Interface mutations in a minibinder against a large polyvalent protein associated domain-containing protein

The starting design is a 67-residue minibinder modelled with two helices lying across strands and adjoining loops of its target, a bacterial large polyvalent protein associated domain-containing protein. All structures, and the effect of every mutation, are computed predictions rather than measurements.

Target sequence, possibly a single domain: MEKKTYITEAERKKCRRVADAFAELEDADVVVVDVGRYGFVKLQYYTPPIGFENDFTFTDSRELFEDLWQEWLNMQLYWIAEGTPLLEDGYDEVFKSLPEEKQNELMGRKKHFAKTAGIEIM

Starting binder sequence: SRERRTQLIIDFIAVIGRMIENGNIDPEYGFEYVRNAKKQLLELAPDTDPEIVKSIDEILAQEPLYN

Predicted starting complex, target first:
């Protein structure tokens, strides 16, 4: 197995804050685990015990934040559009189809997640 | 749910344990993964079944054999 780049202590602290903030947001089957100096792993419920087979670890707090946000948003959009033909058009199209107030609600959730996580939204 | 998140971490640890035994992961990485995942498991679910915790500790007890 190839040796991976170590996460810096500064980024490890930032990633931990992102992971903790995500736990406040997430109510589904996604969990983020600190695996030490190699970074953080996102676990998803697919076919345990093989749900881990992707060897993807996060060592950058902004990358972790964006991935977790996109994962959460896609889960919300999936549940909203479940059983409709909109899912065939992709999650971007599902989001655009939502009433403006619902879009604002979801993006408000992103702003709250970012604030709690200590991530600046550009 | 917390129960499902807890089960995901347990399953992850079990997979890593098997990979260590089968030589499918560098033991240095594998044992570090298990140690940190156990810590997070107990932070999330302090009431985890003692038999499960014992199984995790048995994985960790093997580390000296891979030195």
């Amino acid at each position: 197995m190839e040796k991976k780049t170590y996460i810096t202590e500064a980024e490890r602290k930032k990633c931990r804050r992102v992971a903790d903030a995500f736990a406040e947001l997430e109510d589904a089957d996604v969990v983020v685990v600190d695996v030490g100096r190699y970074g953080f792993v996102k676990l998803q419920y697919y076919t345990p015990p093989i749900g881990f087979e992707n060897d993807f670890t996060f060592t950058d707090s902004r990358e972790l934040f964006e991935d977790l946000w996109q994962e959460w948003l896609n889960m919300q959009l999936y549940w909203i559009a479940e059983g409709t033909p909109l899912l065939e058009d992709g999650y971007d199209e599902v989001f655009k189809s939502l009433p403006e107030e619902k879009q604002n609600e979801l993006m408000g959730r992103k702003k709250h997640f970012a604030k709690t996580a200590g991530i600046e939204i550009m | 749910s917390r129960e499902r998140r807890t089960q995901l971490i347990i399953d992850f640890i079990a997979v890593i344990g098997r990979m260590i035994e089968n030589g499918n992961i560098d033991p240095e990485y594998g044992f570090e993964y298990v140690r940190n995942a156990k810590k997070q498991l107990l932070e999330l679910a302090p009431d985890t079944d003692p038999e499960i915790v014992k199984s995790i500790d048995e994985i960790l007890a093997q580390e000296p054999l891979y030195n």

On binder helix 1, R5, L8, I9, F12 and I16 cover a largely hydrophobic surface that includes target V31, V33, V35, L43, Y45 and F52, while binder R4 pairs with target D29. Helix 2 follows target V32 through Y38, mostly with polar side chains and tyrosines. Each candidate carries mutations in the binder and is compared with the parent, the best design up to that point.

The first candidate combines R4K, R5H, E32I and N36Y. In the parent, R4 pairs with target D29, R5 rests on target V31, E32 forms a salt bridge with target R37, and N36 lies against target V35 and G36. The set is computed to be unfavorable. No reliable placement emerges, so the cause cannot be traced to any one mutation.

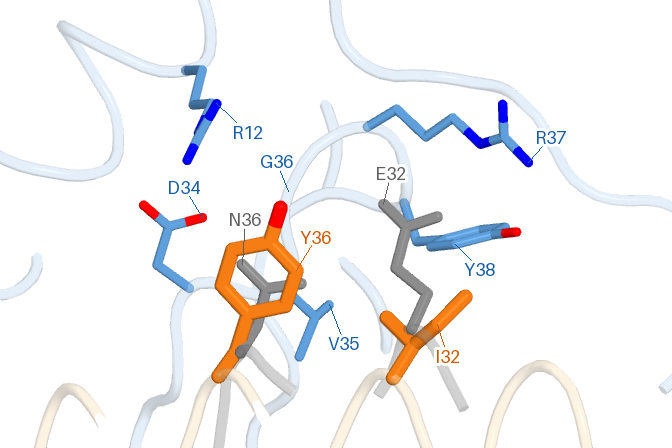
N36Y and E32I near target V35, G36, R37 and Y38, with old side chains gray, new ones orange and target residues blue. In every panel, a dashed line is a polar contact in that particular model; a bond that most other predictions lack is treated as absent in the text.

S1Y, I9M, I16Y and A37M come next. Binder I9 contacts target V31 and V33 and binder I16 contacts target F52, whereas S1 and A37 only graze the surface. This candidate is predicted to bind worse. Every replacement is larger, making crowding conceivable, but the modelled complex is too uncertain to show it.

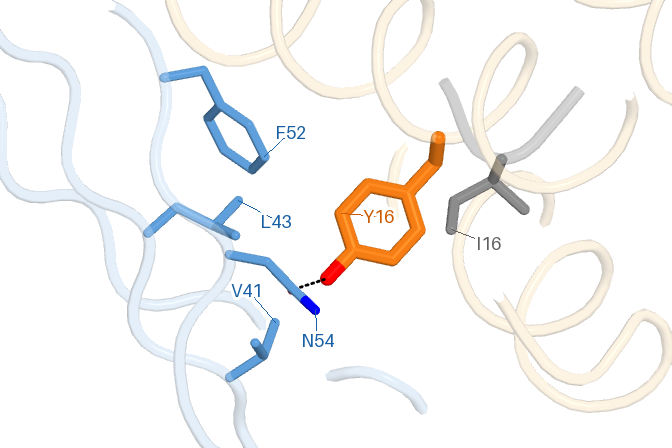
I16Y with target V41, L43, F52 and N54.

R5I and F12W alter helix 1, where R5 lies on target V31 and F12 sits among target V35, L43 and F52. The pair is predicted to be advantageous and becomes the parent. Both new residues keep those contacts, and W12 also reaches target V41. The larger ring plausibly fills the hydrophobic patch better, while isoleucine suits a valine neighbor, although their contributions are not separated.

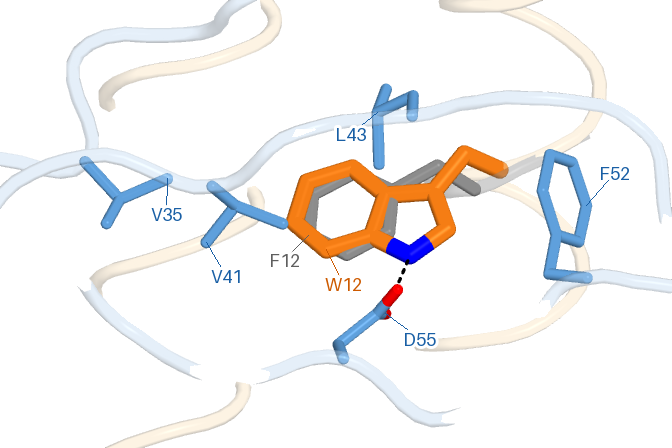
F12W with target V35, V41, L43 and F52.

W12R and E32Y replace that tryptophan and a glutamate now resting on target Y38. The result is predicted to be severely damaging, and the binder's position becomes uncertain. Placing a charge among target V35, V41, L43 and F52 is a likely cost, though E32Y may contribute.

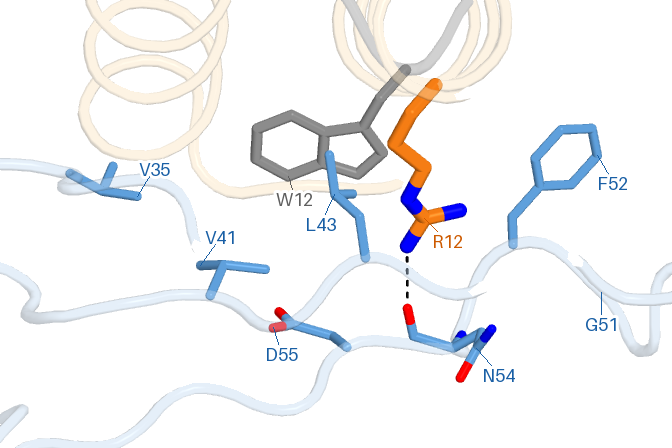
W12R with target V35, V41, L43, F52 and D55.

L8D changes a single leucine that nestles among target V31, L43, Y45 and F52. It is expected to hurt greatly. The binder adopts another orientation, with D8 only brushing target Y45. A short, charged side chain probably cannot replace leucine's packing and is costly to withdraw from water.

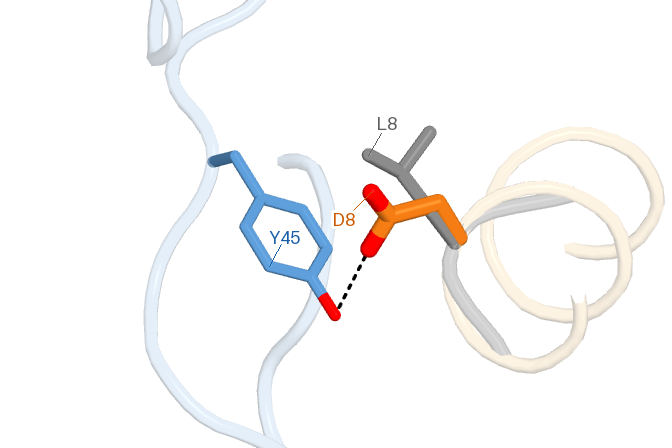
L8D near target Y45, with the parent laid onto the new pose.

Another candidate carries D11Y, V15L, E32W and N36H. Binder D11 and V15 both touch target F52, while E32 and N36 touch target Y38 and V35, respectively. The combination is computed to be strongly unfavorable. Added bulk on both helices may prevent a close fit, but there is no dependable structure to confirm this.

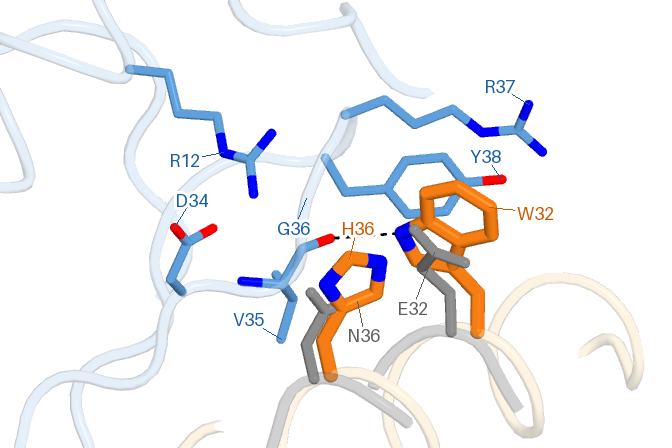
E32W and N36H with target D34 through Y38.

E32L and N36S confine the changes to helix 2, at the same contacts with target Y38 and V35. Predicted binding is much worse, with no well-defined arrangement of the two proteins. Neither replacement adds much bulk, which suggests that shape or polarity matters at one or both positions.

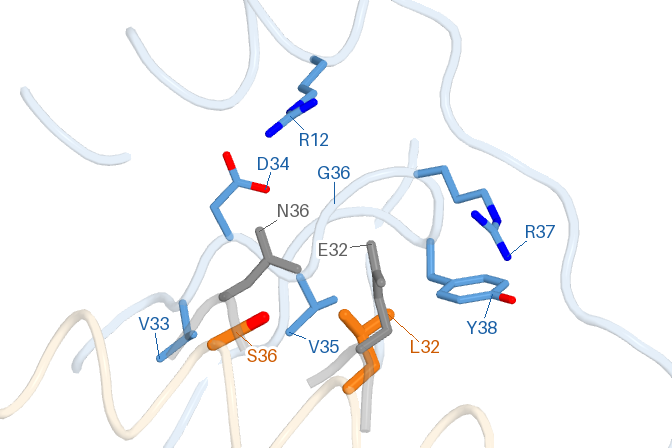
E32L and N36S with target V33 through Y38.

I5R and W12F restore two starting residues, accompanied by V15I and N36G. In the parent, I5 meets target V31, W12 occupies the hydrophobic patch, V15 meets target F52 and N36 meets target V35. This set is predicted to be highly damaging. Although R5 gains a salt bridge to target E26, F12 misses target V35 and V41, I15 has no lasting contact, and binder G36 scarcely reaches the strand. Reduced packing is the likely explanation.

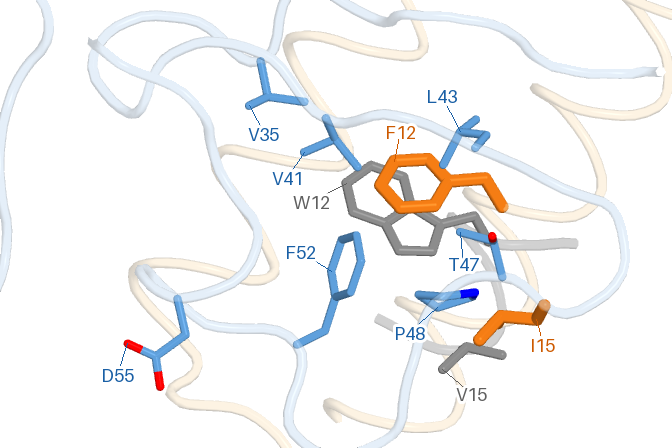
W12F and V15I with target V35, V41, L43 and F52.

L8K returns to the leucine lying among target V31, L43, Y45 and F52. The mutation is computed to be unfavorable. Binder K8 touches target D29, V31 and Y45 and hydrogen-bonds to the backbone of target Q44, but loses target L43 and F52. Lysine's long aliphatic stem may partly imitate leucine, which would explain a milder penalty than with aspartate.

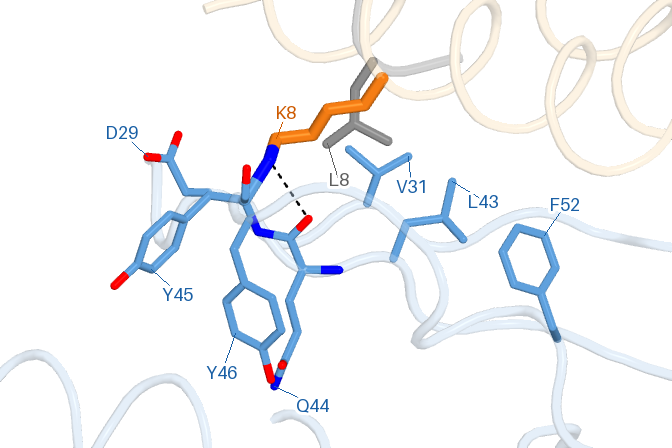
L8K with target D29, V31, L43, Q44, Y45 and F52.

W12M and Y29F change the tryptophan in the hydrophobic patch and a tyrosine that lies against target K4 and Y38, hydrogen-bonding to the K4 backbone. Together they are expected to hurt substantially. The binder shifts, bringing M12 to target L43 and P49, and F29 to target Y38, F52 and E53. Losing both the broad indole ring and the tyrosine hydroxyl may leave the helices freer to slide.

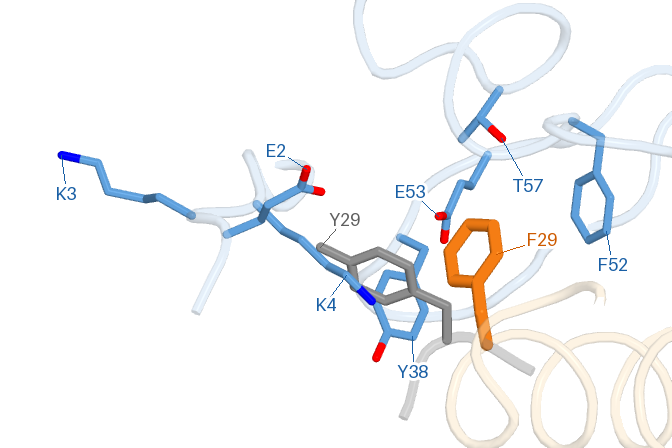
Y29F with target K4, Y38, F52 and E53.

S1K, Q7F, E32Q and N36Y are introduced together. Binder S1 and Q7 make glancing contact with target D27 and Y45, while E32 and N36 rest on target Y38 and V35. The candidate is predicted to bind far worse. It docks differently, and neither Q32 nor Y36 holds a steady contact, suggesting that this part of helix 2 no longer fits the strand.

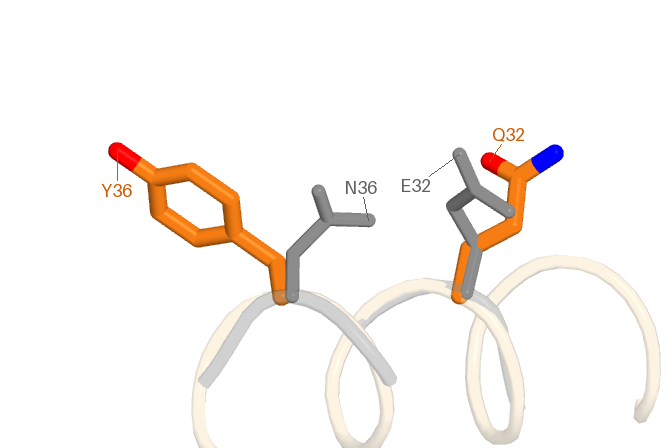
E32Q and N36Y, with the parent laid onto the new pose and no target residue near enough to draw.

R4P, I5P, Y29E and Q40R span both helices. The original residues respectively pair with target D29, touch target V31, lie against target K4 and Y38, and hydrogen-bond to the backbone of target V32 and D34. The computed effect is very unfavorable, and no trustworthy complex results. Proline lacks a backbone amide hydrogen, so consecutive prolines may distort helix 1, on top of any lost side-chain interactions.

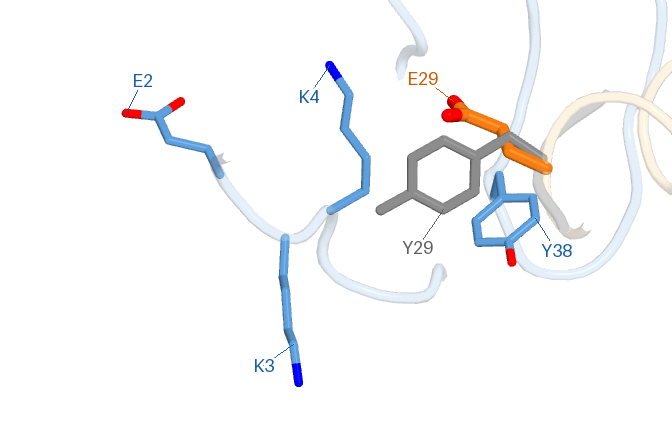
Y29E near target K4 and Y38, with the variant laid onto the parent's pose.

S1Y and Y29L replace a serine that skims target D27 and the tyrosine bridging target K4 and Y38. They are predicted to be damaging. Binder Y1 gains contact with target E26, D27 and A28, but L29 retains only target Y38. As with phenylalanine at this position, the hydrogen bond to the target K4 backbone disappears, which may outweigh the added packing.

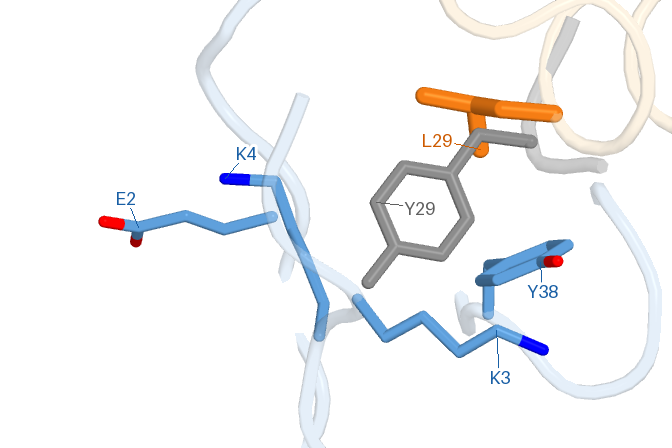
Y29L with target E2, K3, K4 and Y38.

M19R changes a helix 1 residue that has no persistent contact with the target. It is computed to be favorable and is carried forward. R19 forms a salt bridge with target D55, and elsewhere binder D26 and E28 now pair with target K4. Arginine's reach and charge probably extend the interface without sacrificing its hydrophobic center.

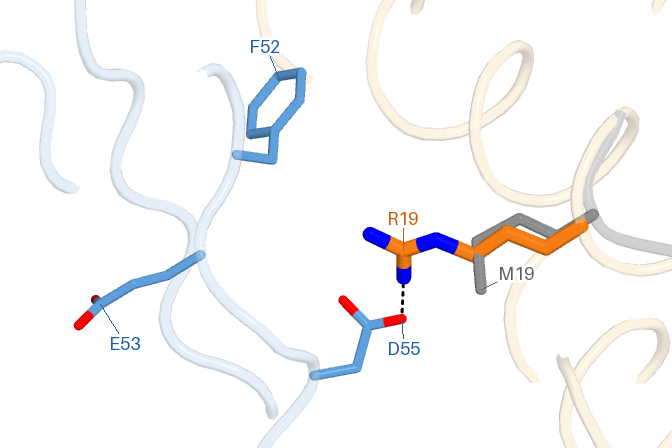
M19R with target F52, E53 and D55.

V15Y, E28D, Q40L and L44K are made on this parent. Binder V15 touches target F52, E28 interacts with target K4, R37 and Y38, Q40 lies on target V33 and bonds to the flanking backbone, and L44 has no regular partner. The candidate is predicted to bind better and becomes the parent. Y15 keeps target F52 and adds a hydrogen bond to the target E53 backbone, while K44 pairs with target E26. D28 retains only target K4, and L40 only target V33. The gains apparently outweigh the losses, which include W12's contacts with target V35 and D55, but no single mutation can be credited.

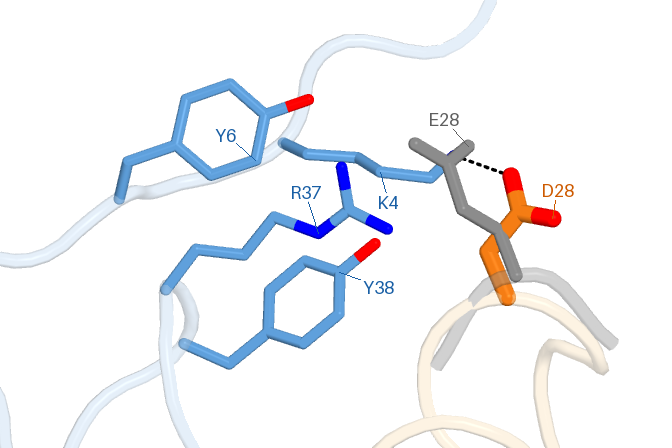
E28D with target K4, Y6, R37 and Y38.

R19G and E32Q replace the arginine paired with target D55 and the glutamate on target Y38. The pair is expected to hurt. Q32 still touches target Y38, whereas G19 has no stable contact, and binder D26 loses its pairing with target K4. The missing salt bridges and glycine's low helix propensity are plausible causes, though an effect of E32Q is not excluded.

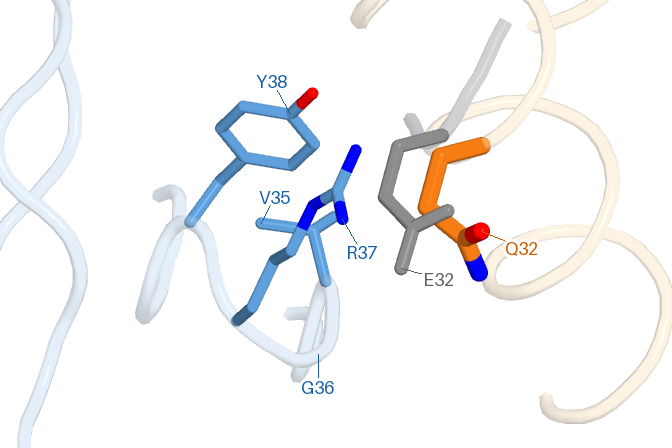
E32Q with target V35, G36, R37 and Y38.

W12F, R18E, Y33I and N36V follow. Binder W12 contacts target V41, L43 and F52, and R18 has no steady partner. Y33 lies on target V35, Y38 and D55 and hydrogen-bonds to target T57, while N36 touches target D34 and V35. The set is predicted to bind worse. F12 keeps the tryptophan's partners and adds target F56, and V36 touches target V33 and V35. I33 reaches only target V35 and V41, and binder R19 loses its salt bridge, so the cost may lie in the polar contacts around target D55 and T57.

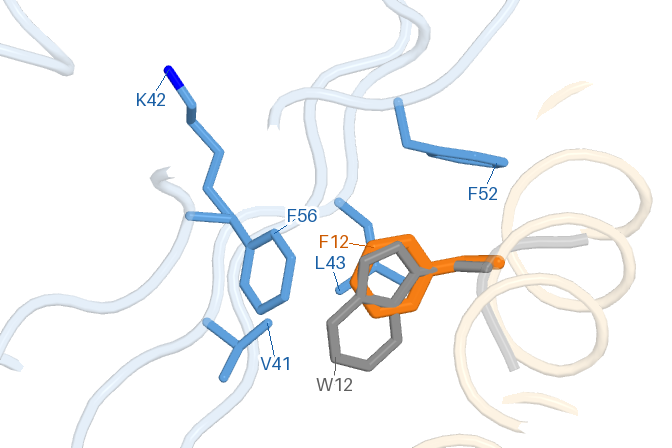
W12F with target V41, L43, F52 and F56.

N36E alone changes the asparagine beside target D34 and V35. It is computed to be unfavorable. E36 still lies against target V35 and G36, so the contacts offer no clear explanation, although a negative charge near target D34 could be unwelcome.

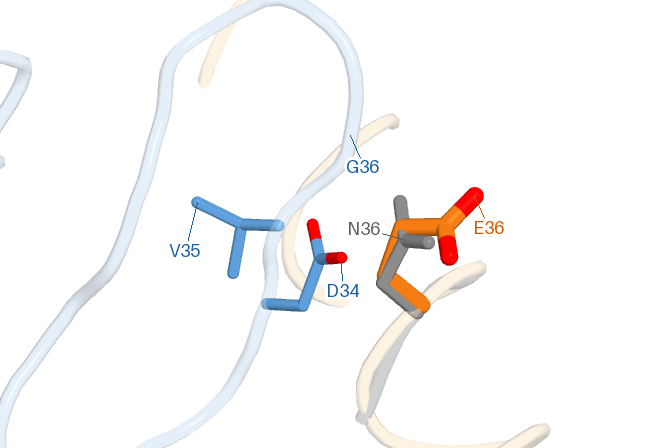
N36E with target D34, V35 and G36.

R4M and L8S replace the arginine paired with target D29 and the leucine contacting target V31, L43, Q44, Y45 and F52. The predicted damage is large. M4 touches target D29 without a salt bridge, and S8 keeps only target Y45. In line with the other position 8 variants, lost hydrophobic packing probably accounts for part of the effect.

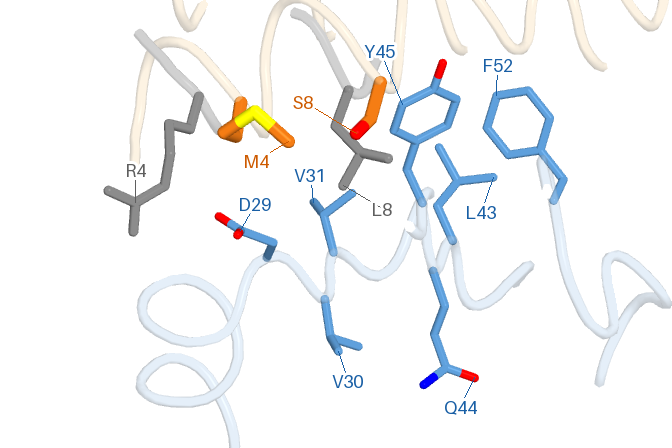
L8S and R4M with target D29, V31, L43, Y45 and F52.

The best design overall carries R5I, F12W, V15Y, M19R, E28D, Q40L and L44K. It is predicted to bind far better than the starting design, and its interface is modelled with confidence.

Final binder sequence: SRERITQLIIDWIAYIGRRIENGNIDPDYGFEYVRNAKKLLLEKAPDTDPEIVKSIDEILAQEPLYN

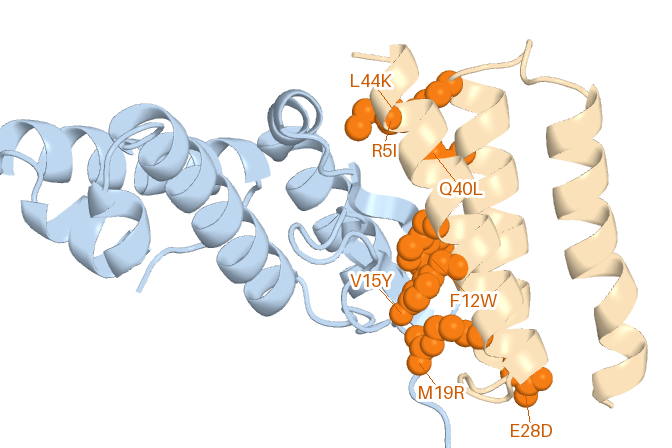
The final complex, with the target pale blue, the binder pale orange and side chains that differ from the start as orange spheres.

The predictions favor a binder that covers target V31, V41, L43, Y45 and F52 with nonpolar and aromatic side chains. Leucine at binder position 8 has the most direct support, while isoleucine at 5, tryptophan at 12 and tyrosine at 15 are favored as parts of combinations. On helix 2, the preferred design keeps tyrosines at 29 and 33, which combine packing against target Y38 with hydrogen bonding, and places leucine at 40 on target V33.

Around this center, the predictions favor complementary charges: binder R4 opposite target D29, R19 opposite target D55, K44 opposite target E26, and D26 and D28 opposite target K4. Among these, only R19 is isolated by a single mutation. The predictions disfavor charged or small polar residues at position 8 and, on the evidence of combined mutations, arginine at 12, prolines in helix 1 and loss of either helix 2 tyrosine. They also favor keeping binder E32 and N36, since every candidate that alters either is predicted to bind worse.